Design review of a minibinder against a VOC domain-containing protein from Gammaproteobacteria

Target sequence: MTTEASQMEASPTIDRVHHLAFVVADLNRAVARFERLLGIKVGERGPVPSRGAEVAIFRLANMNLEVVAPVAADSELHRHLKEHGEGFYHIGFGVDDVERTYSELVARGVDMVSSPYSTYKDWRISYFREPLLGEVRMHIIDAASD

Starting binder, 70 residues: SSEKEEEEVLKKAKAMLEEAEKEGIPGAKEVYAVFLQLLKNEKPEDPQKAFAIFQDLYDAAKDGSFPFLV

Structure prediction before any mutation:
């Protein structure tokens, strides 16, 4: 048994993509487009009250596609659409334990927006403050139910 | 008491929301809605943890680094 393997037991390794998220103006139209072009079926839909939005999730074999549309007329998501249009929004990186990964990232000097918190259902997330590249945003996610 | 602590953080958060709206900070209502969700859906060790997360999200919205909307 190697000494280095023992000393690296608590790696802050991000080893998977949990989802890619898209913001759209009309959820029904977008879902129909995903289903037609990709030959897939929506897996679930539900409200995201804290964002004044509704989400549709497509479950692929190895990750999810997440499509979010505003429902509230004066939401921040609606303002985003007016300024930037529809499109790709962020990456959610899957981890086994979001609290541990958060602590390890902070210990390495990575600037995180906050400690982990619940968002949609039992998903717990923490955003990186800095974009990955350009305006691509990202967060870590711990989603026991998916 | 835990009930008293909850009342205190709610009062603070509501005052912060009102100030943020006066100053036109994007996403203030959404950040406040997340805070209310944390109070409802979590049994945090205390309401102080929910408030600490709210404070962090609020500061990120204020300085333009809240990734969802700013």
């Amino acid at each position: 048994m190697t000494t280095e393997a023992s000393q690296m037991e608590a790696s802050p390794t991000i080893d998977r993509v949990h989802h890619l998220a898209f913001v759209v103006a009309d959820l029904n139209r977008a879902v129909a487009r995903f289903e037609r072009l990709l030959g897939i079926k929506v897996g679930e839909r539900g409200p995201v009250p804290s964002r004044g939005a509704e989400v549709a999730i497509f479950r692929l074999a190895n990750m999810n596609l997440e499509v979010v549309a505003p429902v509230a007329a004066d939401s921040e998501l609606h303002r985003h659409l007016k300024e930037h249009g529809e499109g790709f929004y962020h990456i959610g990186f899957g981890v086994d334990d979001v609290e541990r990964t958060y602590s390890e990232l902070v210990a390495r000097g990575v600037d995180m927006v906050s400690s982990p918190y619940s968002t949609y259902k039992d998903w717990r997330i923490s955003y990186f403050r800095e974009p990955l590249l350009g305006e691509v945003r990202m967060h870590i996610i711990d989603a026991a139910s998916d | 008491s835990s009930e008293k602590e909850e009342e205190e953080v709610l009062k603070k958060a509501k005052a912060m929301l009102e100030e943020a709206e006066k100053e036109g900070i994007p996403g203030a209502k959404e950040v406040y809605a997340v805070f209310l969700q944390l109070l409802k859906n979590e049994k945090p060790e205390d309401p102080q943890k929910a408030f600490a997360i709210f404070q962090d999200l609020y500061d990120a919205a204020k300085d333009g680094s809240f990734p969802f909307l700013v």

The binder's second helix lay against target Ser50, Glu76 and Thr119, and its second and third helices shared target Tyr117. Its C-terminal tail reached target Leu77, Tyr127, Arg129 and Arg137. All structures and binding effects here were computed, and none is an experimental finding.

Each variant was compared with the parent sequence, the best design up to that point. Swapped residues are always the binder's, and the partners they touched are the target's.

The first variant combined Val31→Ala, Ala33→Asn and Ser65→Thr. Val31 had no steady partner, Ala33 rested on Ser50, and Ser65 hydrogen-bonded to Arg129. According to the prediction, it bound about as well as the parent sequence. Asn33 and Thr65 kept those partners, though the hydrogen bond disappeared.

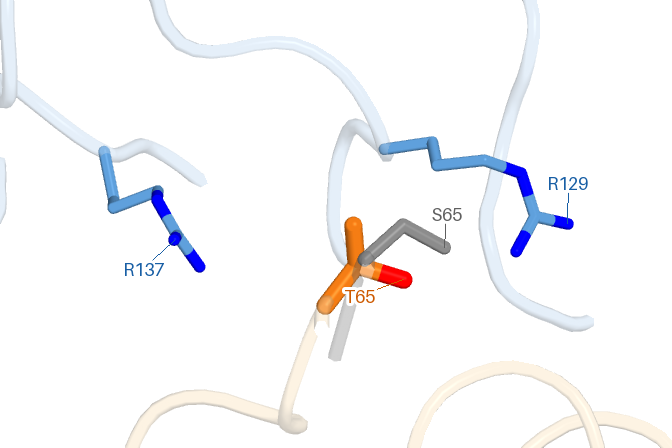
Ser65→Thr beside target Arg129 and Arg137, with the old side chain gray, the new one orange and target residues blue. The close-ups each come from a single predicted structure, whose polar contacts are dashed; the discussion ignores those that don't recur across predictions.

Next came Glu30→Gln, Glu42→Asn and Ile53→Thr. Glu30 hydrogen-bonded to the Glu76 backbone, Glu42 grazed Ser118, and Ile53 lay against Tyr117. On this prediction, the swaps would weaken binding. No reliable pose emerged, but polar threonine may have suited the tyrosine ring less than isoleucine.

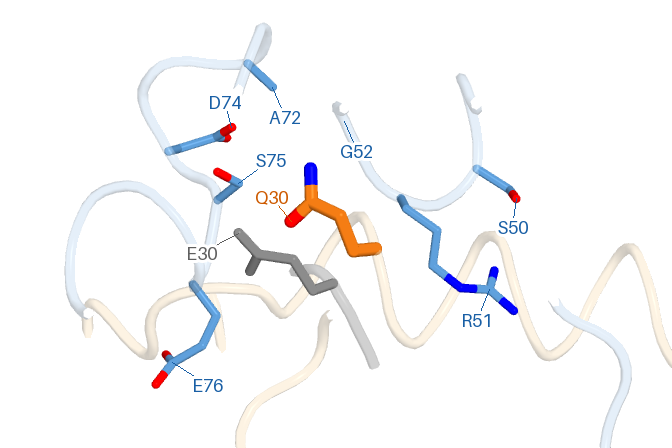
Glu30→Gln near target Arg51, Ser75 and Glu76.

Glu42→Asp, Asp56→Ala and Phe68→Tyr changed residues that grazed Ser118, rested on Ser114, and brushed Arg51 and Tyr89, respectively. Where these were made, predicted affinity slipped. Tyr68 hydrogen-bonded to His80, but binder Asp63 lost its salt bridge to target Arg129, perhaps outweighing the gain.

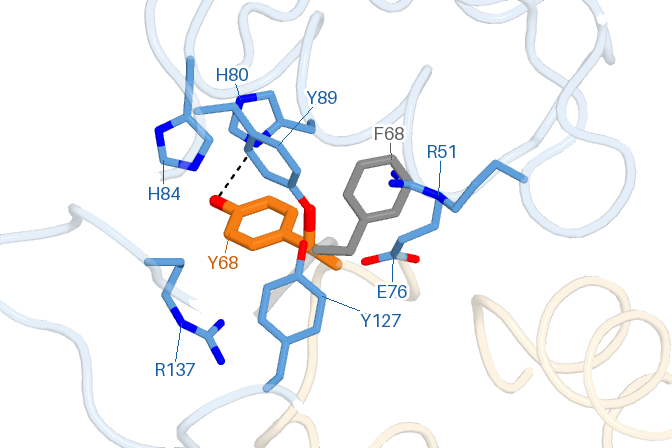
Phe68→Tyr near target His80 and Tyr89.

Val34→Ile was paired with Leu69→Val. Val34 hardly reached Ser50 and Tyr117, while Leu69 leaned on Leu77. When both were introduced, predicted binding improved, and this became the parent sequence. Ile34 packed against Arg51, Tyr117 and Thr119, its extra carbon apparently filling a gap. Val69 settled on Tyr89 and His90, with backbone hydrogen bonds to Arg51 and Tyr127. Either swap could have been responsible.

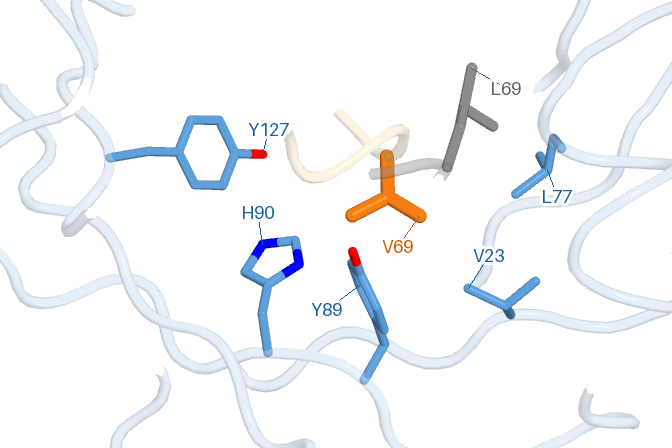
Leu69→Val near target Tyr89, His90 and Tyr127, with the old binder overlaid on the new pose.

Gly27→Glu, Ala33→Gly and Val69→Leu followed. Gly27 made a backbone hydrogen bond to Glu76, Ala33 touched Ser50, and Val69 sat on Tyr89 and His90. For predicted binding, the set was harmful. Glu27 put acid against acid at Glu76, Gly33 nearly left Ser50, and Leu69 lacked the bond to Arg51. Glycine may also have loosened the helix.

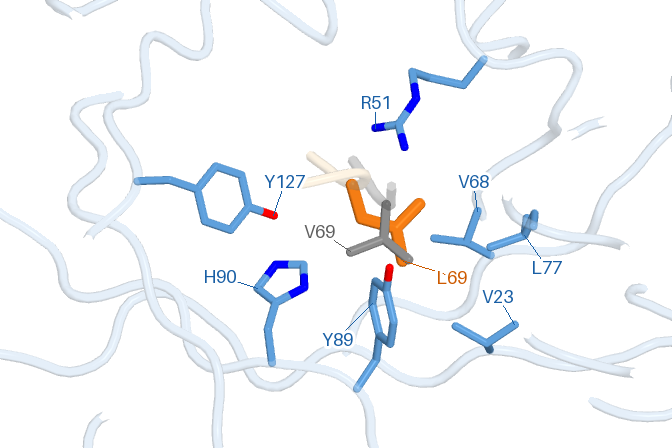
Val69→Leu among target Val68, Tyr89 and His90.

Lys49→Ile and Leu57→Gln replaced a lysine near like-charged Arg124 and a leucine on Tyr117. This variant was predicted to be a much weaker binder. Ile49 found no steady partner, and Gln57 stayed on Tyr117 while hydrogen-bonding to Ser114. That bond probably did not repay placing an amide in a hydrophobic patch.

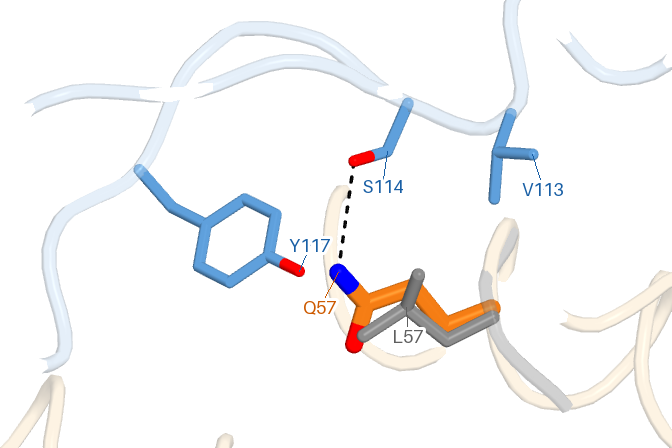
Leu57→Gln beside target Ser114 and Tyr117.

Pro26→Trp, Ile34→Tyr and Pro67→Tyr introduced aromatic rings. Pro26 skimmed Glu76 and Arg79, Ile34 met Arg51, Tyr117 and Thr119, and Pro67 met Tyr89, Tyr127 and Arg137. According to the prediction, the variant bound far worse. It had no dependable pose, possibly because the rings crowded closely fitted positions.

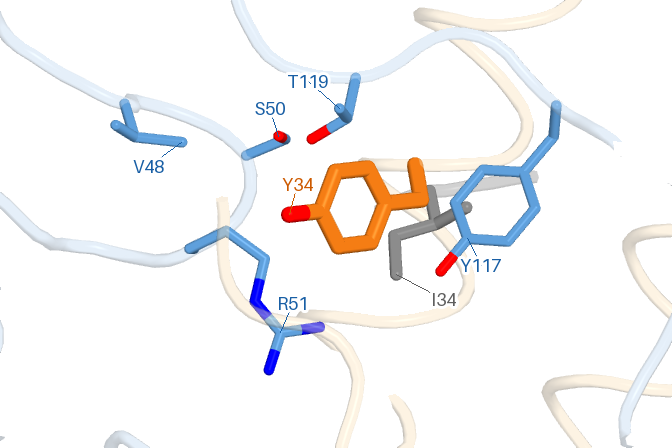
Ile34→Tyr near target Arg51, Tyr117 and Thr119.

Another variant carried Gln37→Leu, Ile53→Val and Pro67→Phe. Gln37 hydrogen-bonded to the Thr119 backbone, Ile53 touched Tyr117, and Pro67 lay on Tyr89, Tyr127 and Arg137. On this prediction, binding would be much weaker. Val53 kept its partner, but Leu37 could not donate that hydrogen bond and Phe67 only brushed Glu76, suggesting that two anchors had gone.

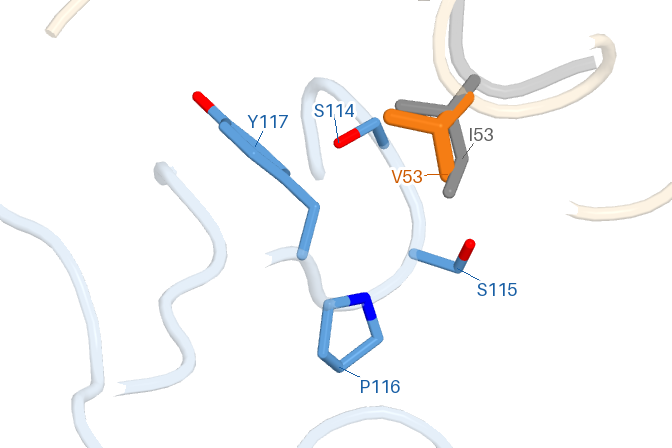
Ile53→Val beside target Tyr117.

Gln37→Thr, Leu38→Tyr and Val70→Leu were tried together. Gln37 bonded to Thr119, Leu38 touched Tyr117, and Val70 rested on Val48 and Tyr120, its backbone bonded to His90 and Tyr127. With these swaps, modelled affinity fell. Tyr38 stayed on Tyr117, but Thr37 seemed too short for the hydrogen bond, and Leu70 shifted to Val68 and lost His90.

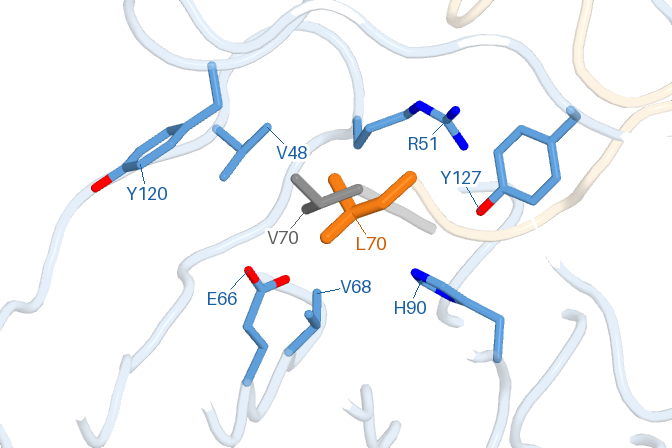
Val70→Leu near target Val48, Val68 and His90.

Phe66→Met and Pro67→Leu altered the tail, where Phe66 grazed Val113 and Tyr117 and Pro67 packed on Tyr89, Tyr127 and Arg137. When they were introduced, predicted binding declined. Neither new residue held a firm contact, perhaps because proline's rigidity had positioned the tail.

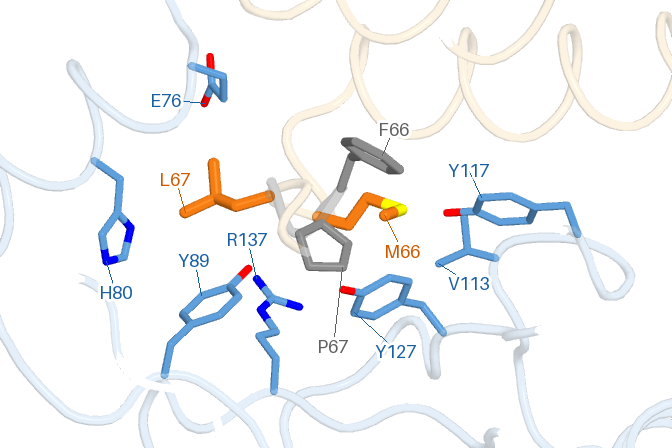
Pro67→Leu and Phe66→Met near target Tyr89, Tyr127 and Arg137.

Glu30→Asp, Ser65→Asn and Val70→Ala came next. Glu30 touched Arg51 and Glu76, Ser65 made a backbone bond to Arg137, and Val70 bonded to His90 and Tyr127. The combination was computed to harm binding. Asp30 kept its bond to the Glu76 backbone, though near that residue's charge. Asn65 and Ala70 made only glancing contacts, so the tail had probably lost its grip.

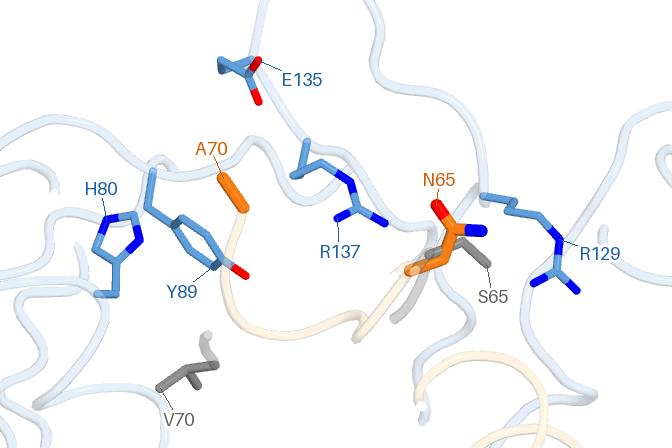
Val70→Ala and Ser65→Asn near target Tyr89, Arg129 and Arg137, with the old binder overlaid on the new pose.

Pro26→Arg, Lys29→Asn and Ser65→Glu moved charges around. Pro26 skimmed Glu76 and Arg79, Lys29 paired with Asp74, and Ser65 bonded to Arg137. The variant was predicted to be about as effective as the parent sequence. Arg26 formed salt bridges with Glu76 and Glu83, as did Glu65 with Arg129. Losing Asp74 and placing Arg26 near Arg79 may have offset them.

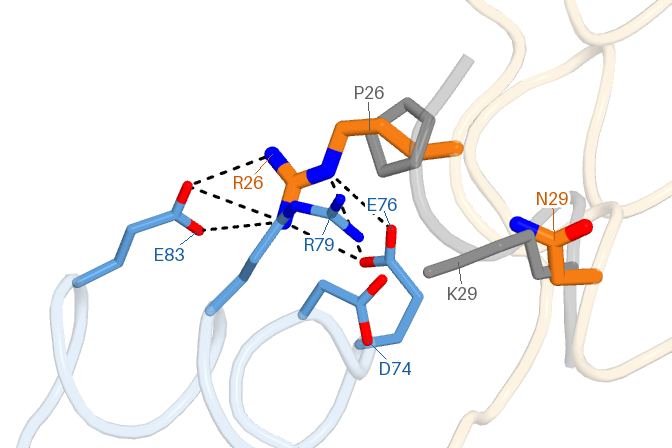
Pro26→Arg and Lys29→Asn near target Asp74, Glu76, Arg79 and Glu83.

Glu30→Arg, Leu38→Arg and Asp56→Leu replaced residues lying on Arg51 and Glu76, on Tyr117, and on Ser114, respectively. According to the prediction, this variant bound far worse. No trustworthy pose was found. Repulsion from target Arg51 and a charge in the Tyr117 patch were plausible causes.

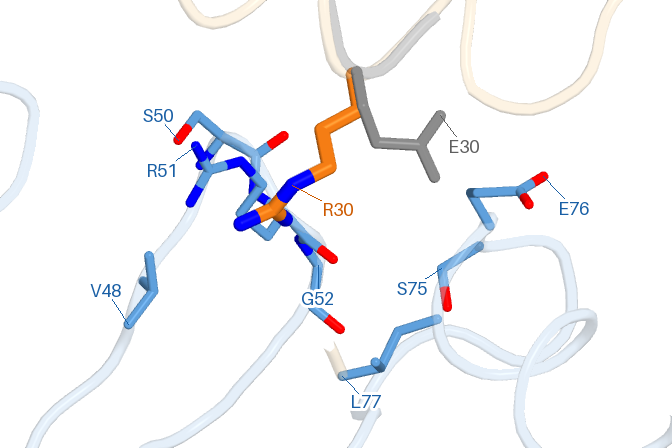
Glu30→Arg near target Arg51 and Glu76, with the variant overlaid on the earlier design's pose.

Ser65→Phe and Phe66→His changed the serine bonded to Arg137 and the ring grazing Val113 and Tyr117. On this prediction, they would make little difference to binding. Phe65 spread over Val113, Tyr127 and Arg137, and His66 met Glu76. Binder Ile34 and Gln37 lost packing against target Thr119, possibly cancelling the gains.

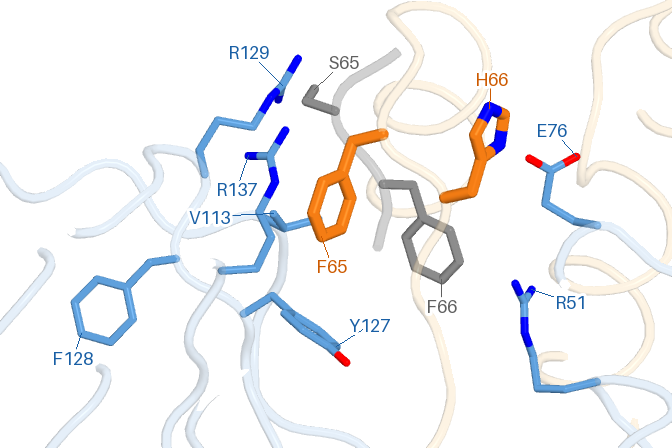
Ser65→Phe and Phe66→His near target Glu76, Val113, Tyr127 and Arg137.

Ala33→Asn and Ser65→Thr returned, now with Phe68→Pro. The old residues touched Ser50, Arg137 and Glu76, respectively. Where these swaps were made, predicted affinity climbed, and all three entered the parent sequence. Asn33 stayed on Ser50 and Thr65 hydrogen-bonded to Arg129. Pro68 nestled among Tyr89, His90, Tyr127 and Arg137, its backbone bonded to Arg51 and Tyr127. A stiffer tail was a likely explanation, since the other two swaps had appeared in a neutral variant, although proline was never tested alone.

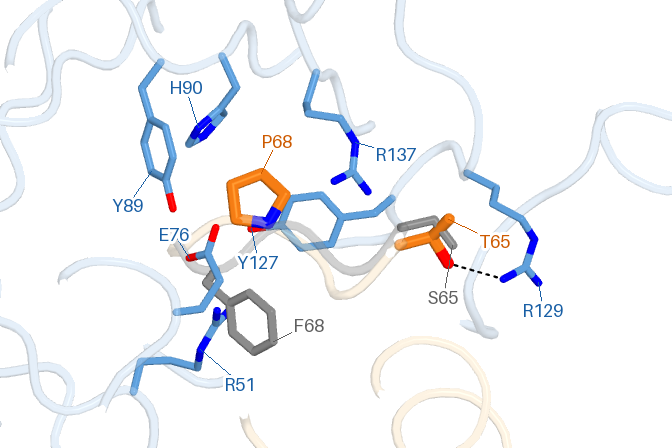
Phe68→Pro and Ser65→Thr near target Tyr89, Tyr127, Arg129 and Arg137.

Glu30→Leu, Pro68→Leu and Val70→Ile followed. Glu30 now formed a salt bridge with Arg51, Pro68 sat among the target's rings, and Val70 bonded to His90 and Tyr127. When these were introduced, predicted binding declined sharply. Leu30 lost the salt bridge and the Glu76 backbone bond, Leu68 moved toward Leu77 and His80, and Ile70 lost its bond to His90. Greasy contacts seemed a poor substitute for polar ones.

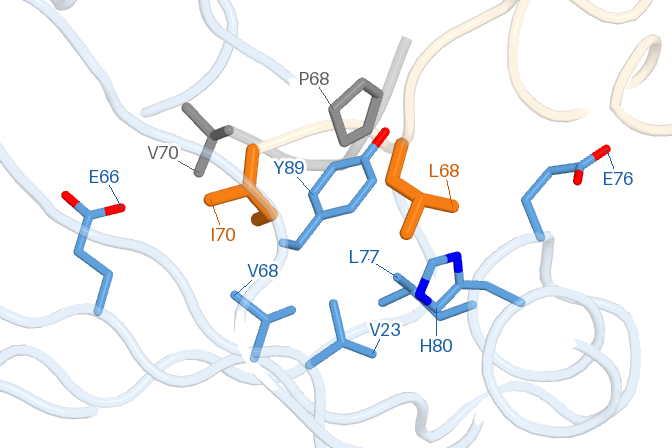
Val70→Ile and Pro68→Leu near target Val68, Leu77, His80 and Tyr89.

Asp56→Tyr, Ala60→Val and Pro68→His enlarged residues that rested on Ser114, grazed Val113 and Arg129, and packed on Tyr89 and Tyr127, respectively. For predicted binding, this was very harmful. Crowding was possible, but without a credible pose the contacts offered no explanation.

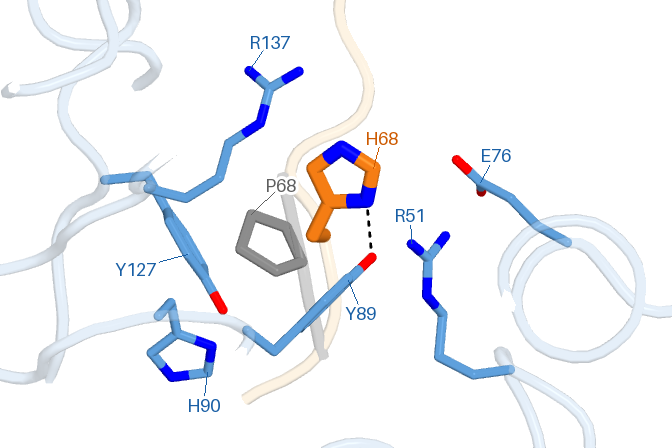
Pro68→His among target Tyr89, His90 and Tyr127.

Glu30→Leu was also combined with Phe66→Trp and Pro68→Gln. Glu30 paired with Arg51, Phe66 lay on Arg51 and Glu76, and Pro68 bonded to Arg51 and Tyr127. The variant was predicted to be a far weaker binder. Its pose was unresolved, perhaps because every swap disturbed the surroundings of target Arg51.

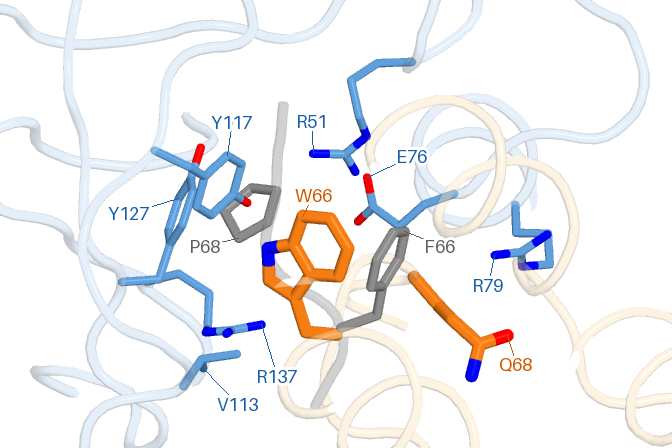
Pro68→Gln and Phe66→Trp near target Arg51, Glu76 and Tyr127, with the variant overlaid on the earlier design's pose.

Gly27→Ser, Glu30→Asp and Val31→Ala all fell in the second helix. Gly27 barely reached Arg79, Glu30 engaged Arg51, Ser75 and Glu76, and Val31 had no steady partner. According to the prediction, this variant bound far better, and its swaps were kept. Ser27 packed on Glu76 and hydrogen-bonded to Arg79. Asp30 retained the Glu76 backbone bond and moved its salt bridge to Arg79, while Ala31 remained without a partner. Binder Val70 also gained backbone bonds to target His19 and His139. Asp30 had earlier appeared in a losing variant, so its value probably depended on context, perhaps on Ser27.

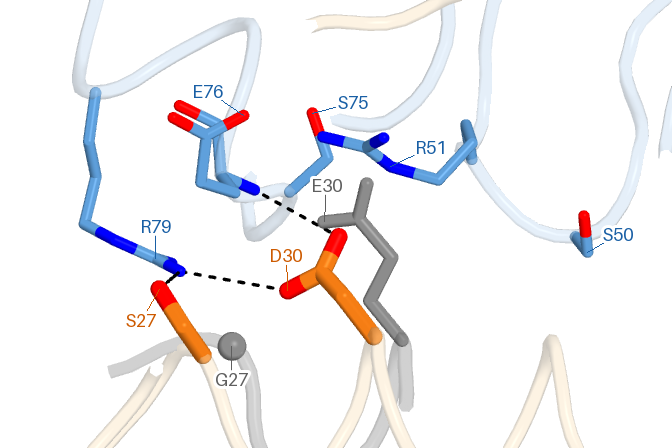
Glu30→Asp and Gly27→Ser near target Arg51, Glu76 and Arg79.

That variant was the best overall, with a confidently modelled interface and predicted binding far above the starting design's.

Final binder: SSEKEEEEVLKKAKAMLEEAEKEGIPSAKDAYNIFLQLLKNEKPEDPQKAFAIFQDLYDAAKDGTFPPVV

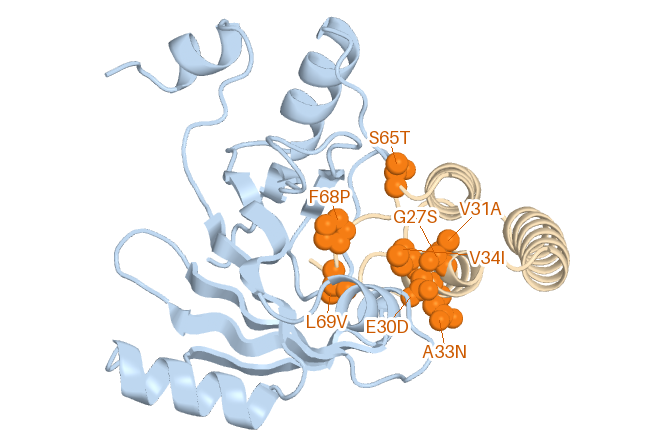
The final complex, with the target pale blue, the binder pale orange and side chains that differ from the start as orange spheres.

Although no swap was isolated, the predictions favored hydrophobic side chains around target Tyr117, supplied by binder Ile34, Leu38, Ile53 and Leu57, with binder Gln37 reaching the target's Thr119 backbone. At target Glu76 and Arg79 they favored a small polar residue at binder position 27 and an acid at 30. For the target surface around Tyr89, His90 and Tyr127, they favored a compact binder tail of Pro67, Pro68, Val69 and Val70, whose backbone made the hydrogen bonds. Binder position 65 was more permissive, accepting threonine, glutamate or phenylalanine. The changes to avoid, on these predictions, were polar or charged residues against target Tyr117, loss of the acid at binder position 30 or the glutamine at 37, and larger side chains in place of the tail's prolines and valines.